Designing a small helical binder for a cold-shock domain

The surface this binder covers is mostly beta sheet, with exposed aromatic and other nonpolar side chains bordered by lysine-rich loops and a short helical turn. It belongs to the CSD domain-containing protein of Ligilactobacillus agilis.

The target sequence, which may be one domain of that protein: MLTGVIDTFETEKGYGFIKPDDSRDKVFMYYTALKQGDFKTLSPGQKVKFLIMEGKKGPQAVMVELID

The starting design, a 94-residue minibinder: DNEENPSALDVLDNAQDLLDSLKKLVEKKVKSKKIEKKLIKAIKKLKKLVKKARKKVKKSDDEKEKWKLVGKLMKKVNKLVKKVYKTLEEEAKQ

Modelled complex:
């Protein structure tokens, strides 16, 4: 699994972006990718681990877990 | 209009792309042919639902209803993603 931090999160719409630790581009996530916990408490800087699903439109984060 | 401010349509297009990638993962990694067939069927059904939702969002001027529909669909999409990864974990223990 990869690690990173929550970069931004749009609570009303339910999407956000993760900034991976390995310096690649930001990765889109929808809140339902969060395995456990309340997405309304997501905030910038929170540490996560996640998997990437690659597609035609770029990477998307799945299986997201808070690791703090 | 950029990657950091996706529209409801953009998120539904991301959902289709995710489901296509999930289908490839299932075809490549799931060992049980019986389970593989069930998962592929579920993926195809959900792709049809996303396609229908995309048409509704495209015709709608109500941003709140667009994002409500997106959330409902993405809940199903990520539930299926979790099911696939759970299957892979269980097969890896065998």

The binder meets the target with its first and third helices and its N-terminal loop. Every structure here is predicted, and every effect reflects a model's rating of the interface, with nothing measured. Each candidate is compared with the parent, the best design so far, and only an improvement is carried forward.

What does G71A do in the third helix, where the glycine only grazes target Y30 and T32? Predicted binding is improved, and this candidate becomes the parent. The alanine rests against target Y30, suggesting that its methyl group fills a small gap, and alanine also suits a helix better than glycine. Elsewhere, binder N14 gains contact with target F28, while binder N5 loses its hydrogen bond to target Y15.

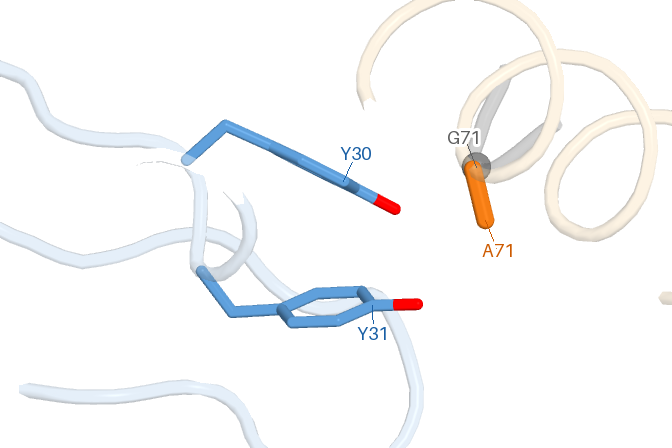
G71A beside target Y30 and Y31, with the old residue in gray, the new one in orange and target residues in blue. Each close-up shows one of several predicted models, with close polar atoms joined by dashes; a bond that most other predictions lack is treated as absent in the text.

How does Y85E fare, replacing a third-helix tyrosine that lies against target L51, M53 and M63? Predicted binding is sharply reduced. The binder cannot be placed reliably, so its new contacts are unknown. A charged glutamate is probably a poor substitute for a broad ring on this nonpolar patch.

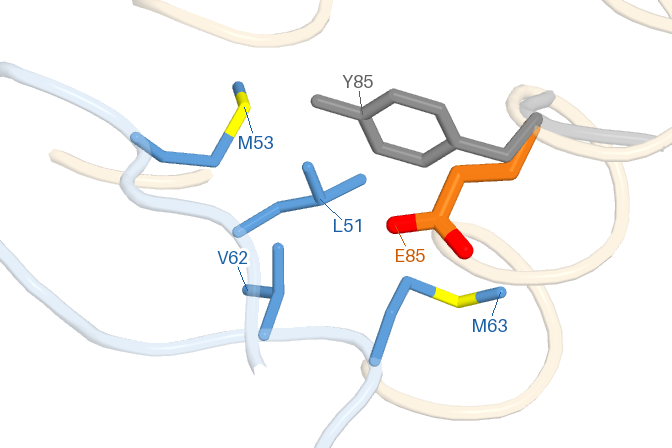
Y85E, laid onto the parent's pose, with target L51, M53, V62 and M63.

What about E4A in the N-terminal loop, where the parent's glutamate brushes target Y15, F17 and K26? Predicted binding is essentially unchanged. Alanine stays loosely near the two rings, and binder N5 regains its hydrogen bond to target Y15. The acid appears to contribute little.

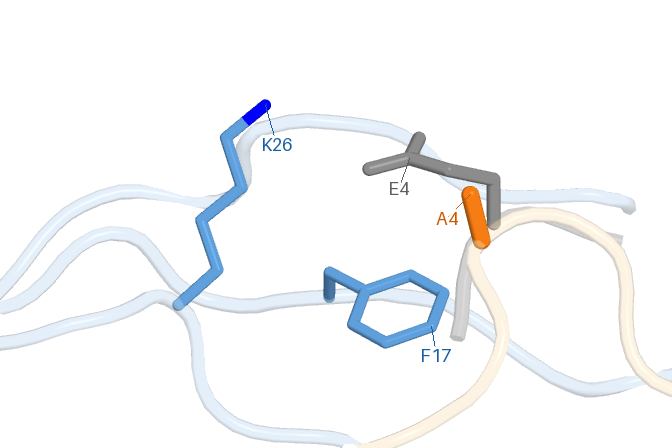
E4A with target F17 and K26.

In the first helix, binder N14 touches target F28 and Q60 and shares a backbone hydrogen bond with the latter, so what follows from N14A? The mutation is computed to be neutral. Of those contacts only the hydrogen bond remains, while binder D13 trades its packing against target K57 for a salt bridge. The asparagine's amide seems dispensable.

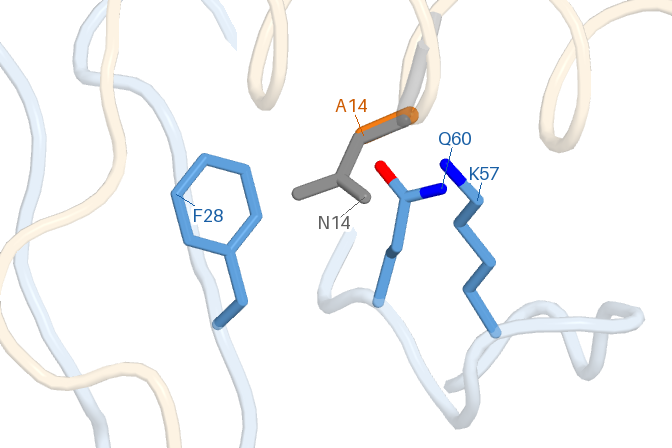
N14A with target F28, K57 and Q60.

Does L25T matter, when this first-helix leucine only skims target M53? It is expected to hurt. Threonine skims the same residue, and binder D13 no longer leans on target K57. These contacts hardly explain the result, though a polar, beta-branched residue may support the helix less well.

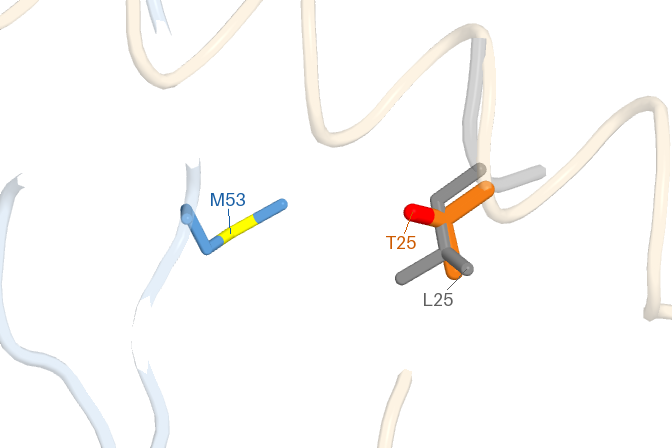
L25T beside target M53.

What if N14D puts an acid where the asparagine meets target F28 and Q60? The change is computed to be unfavorable. Aspartate keeps the Q60 contacts and forms a salt bridge with target K57, but leaves F28. Binder P6 and D13 also lose their packing against target F17 and K57, respectively. Since alanine gives up F28 at no cost, the likelier problem is a partly buried charge.

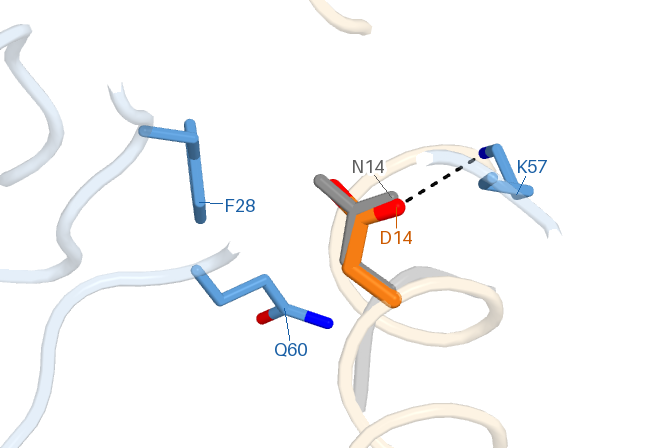
N14D with target F28, K57 and Q60.

How does S21A affect the first helix, where the serine hydrogen-bonds to the backbone of target E54? Predicted binding stays about the same. Alanine makes only glancing contact with target M53 and E54, and binder D13 eases off target K57. The lost hydrogen bond may be worth little more than one to water.

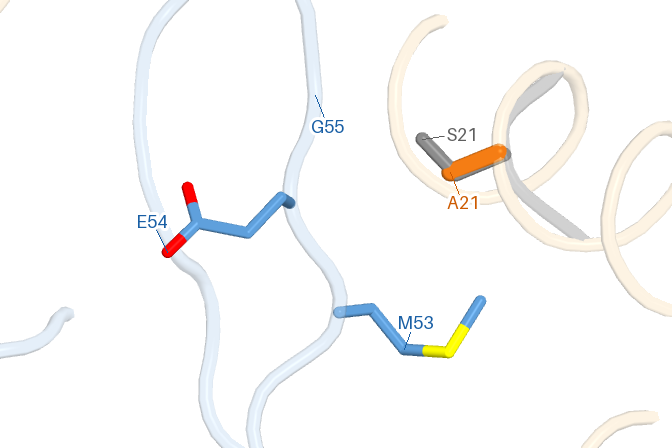
S21A with target M53, E54 and G55.

What comes of N14L, which puts a nonpolar side chain in the asparagine's place against target F28 and Q60? It is expected to help, and the parent now carries G71A+N14L. Leucine keeps both contacts and the backbone hydrogen bond, and also reaches target K57. It probably suits the aromatic ring and the lysine's hydrocarbon stem better than an amide does.

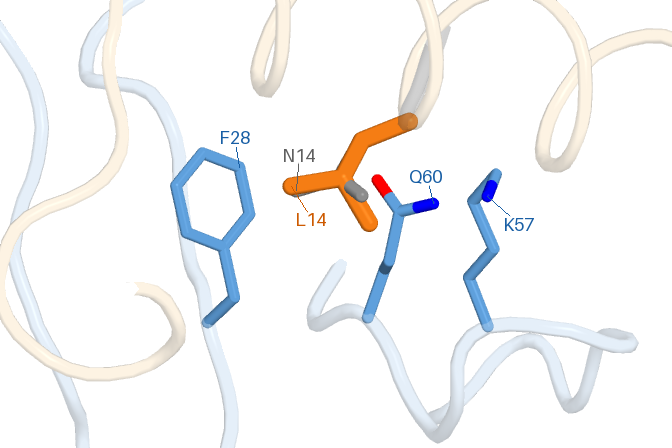
N14L with target F28, K57 and Q60.

Does N2I make a difference at a loop position with no lasting target contact? Predicted binding is about unchanged. Isoleucine settles against target F17, F28, K57 and G58, while binder L25 loses the contact it has with target M53 in this parent. The cost of pinning down a flexible end may offset the added packing.

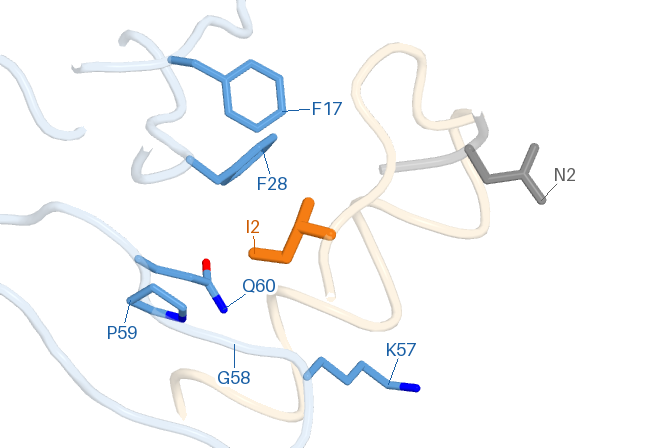
N2I, with the parent laid onto the new pose, near target F17, F28, K57 and G58.

And K24R, at a first-helix lysine that makes no consistent contact with the target? It is expected neither to help nor to hurt. Arginine just reaches target E54 and G55, probably too loosely to matter.

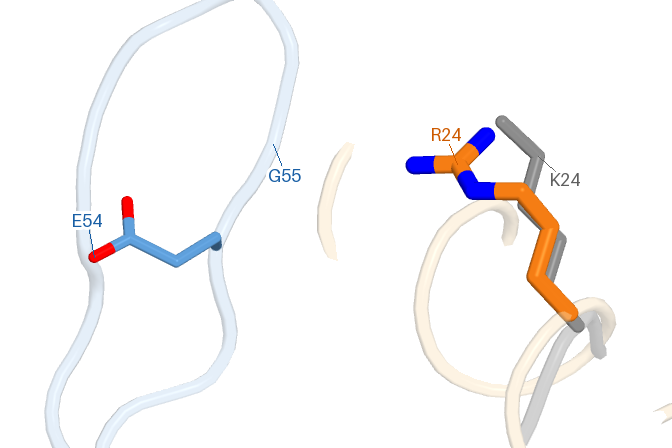
K24R with target E54 and G55.

What happens with M74F, where the third-helix methionine lies against target Y30 and shares a backbone hydrogen bond with target T32? The swap is computed to be neutral. Phenylalanine preserves both interactions, so either large nonpolar side chain seems to serve. Binder N78 adds a hydrogen bond to the backbone of target A33, without evident benefit.

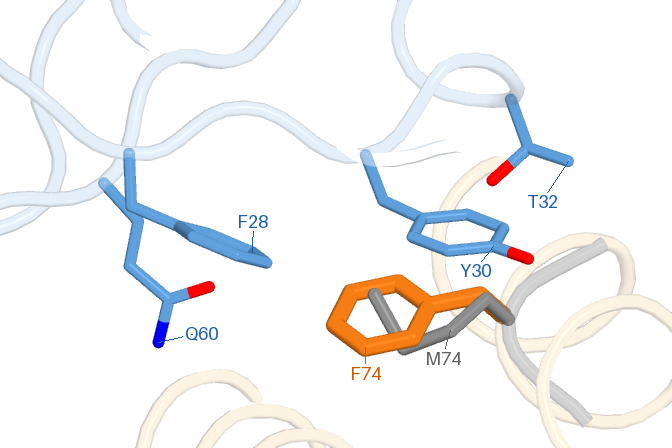
M74F with target F28, Y30, T32 and Q60.

How does L18M fare, altering a first-helix leucine that sits on target M53 and V62? Predicted binding holds about level. Methionine touches target Q60 and V62, and binder L25 and Y85 lose contact with target M53. This patch appears to tolerate some rearrangement of its nonpolar partners.

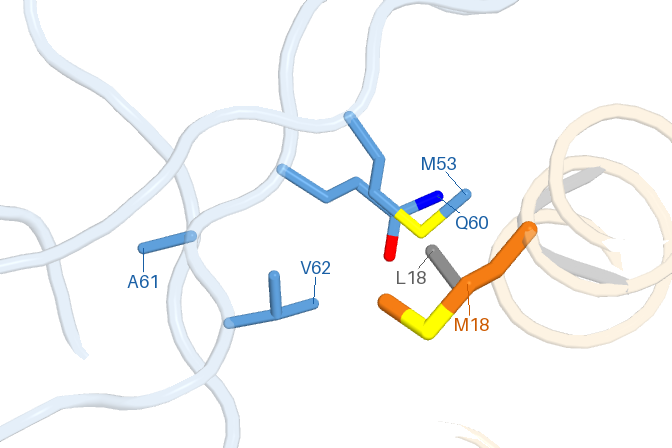
L18M with target M53, Q60, A61 and V62.

What does S21A do in the current parent, whose serine still bonds to the backbone of target E54? Once again, predicted binding is essentially unchanged. Alanine lightly brushes target M53 and E54, reinforcing the inference that this hydrogen bond is optional.

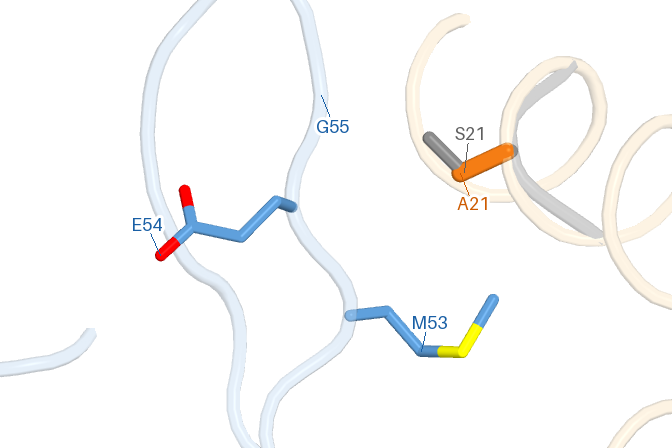
S21A in the G71A+N14L parent, with target M53, E54 and G55.

How does E4A play out in this parent, where the loop glutamate hovers by target Y15, F17 and K26? The computed effect is negligible. Alanine keeps faint contact with the rings alone, so proximity to the target lysine seems to add little.

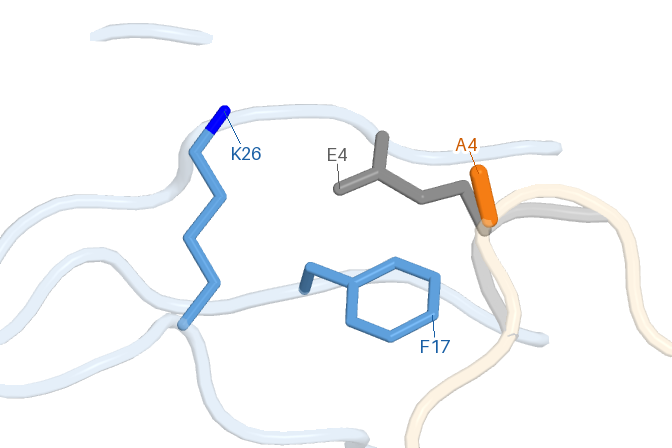
E4A in the G71A+N14L parent, with target F17 and K26.

What of E3A next door, at a glutamate that only grazes target F17? It too is computed to be neutral. Alanine grazes the same ring, as might be expected of a loosely engaged position.

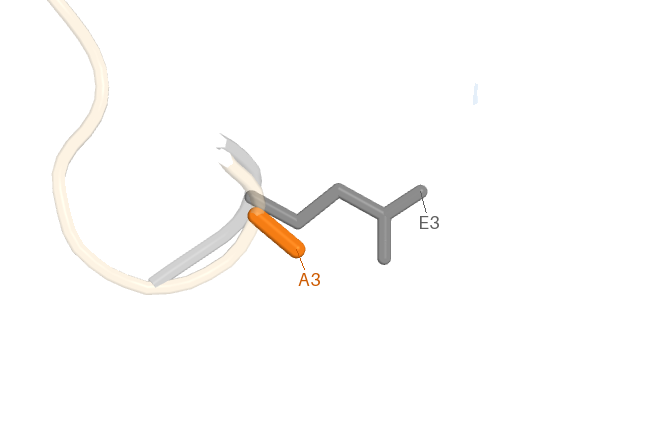
E3A, with no target residue close enough to be drawn.

Binder K82, in the third helix, hydrogen-bonds to the backbone of target T32 and L34 and lies along target K35 and M63, so what does K82R change? Predicted binding remains much the same. Arginine retains only the T32 bond and the M63 contact, which suggests the other interactions are not essential.

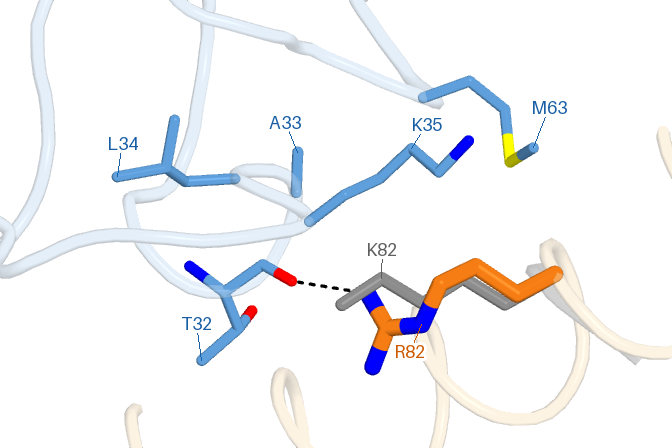
K82R with target T32, A33, L34, K35 and M63.

What if L14Y places a ring where the leucine meets target F28, K57 and Q60? Predicted binding is comparable to the parent's, so leucine stays. Tyrosine keeps the same contacts, including the backbone hydrogen bond. Binder P6 gains target F28, and binder D10 gains packing and a salt bridge with target K57. Meanwhile binder D17 loses packing against that lysine, and binder L25 and Y85 lose target M53. Ample nonpolar surface is probably what leucine and tyrosine both supply.

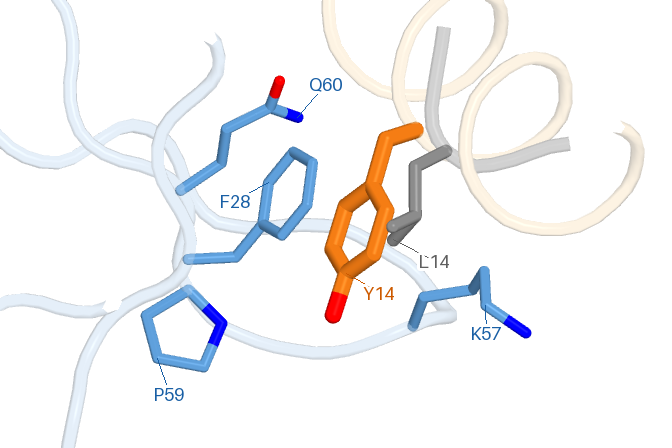
L14Y with target F28, K57, P59 and Q60.

How does W67Y fare, exchanging a third-helix tryptophan that rests on target K13 and Y15? Predicted binding is reduced. Tyrosine reaches only K13, and binder A71 loses contact with target Y30. New contacts from binder P6 to target Y15 and F28, and from binder V11 to target Y15, do not make up the difference. The larger indole may be needed to span this site and seat the helix.

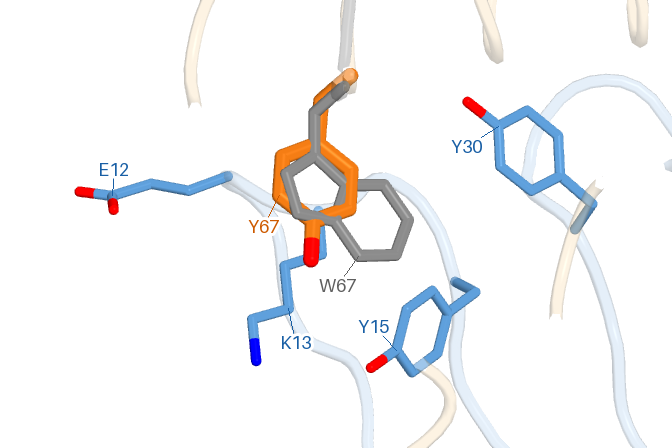
W67Y with target E12, K13, Y15 and Y30.

The best design overall is G71A+N14L, with improved predicted binding over the start and a confidently modelled interface.

Its sequence: DNEENPSALDVLDLAQDLLDSLKKLVEKKVKSKKIEKKLIKAIKKLKKLVKKARKKVKKSDDEKEKWKLVAKLMKKVNKLVKKVYKTLEEEAKQ

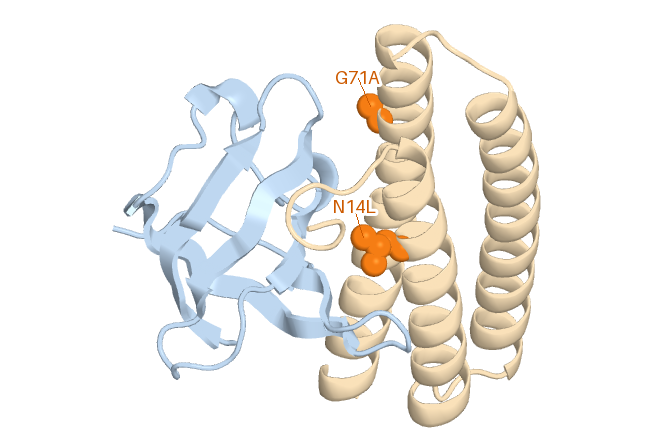
The final complex, with the target in pale blue, the binder in pale orange and the side chains changed by G71A+N14L as orange spheres.

The predictions favor a binder that covers this target's exposed rings and nonpolar patch with well-fitted side chains. Binder position 14 does best with leucine or tyrosine against target F28, K57 and Q60, and position 71 with alanine rather than glycine against target Y30. Binder W67 over target K13 and Y15 is worth keeping, as is binder Y85 over target L51, M53 and M63. Leucine is also preferred to threonine at binder position 25, for less clear reasons.

The changes to avoid, according to the predictions, are acids at binder positions 14 and especially 85, and the smaller tyrosine ring at 67. Conservative swaps at binder positions 18, 24, 74 and 82 are tolerated, as are alanine at 21 and the mutations tried near the N-terminus. An extra salt bridge or hydrogen bond does not reliably improve predicted binding, and both gains come with added nonpolar contact from the binder's helices.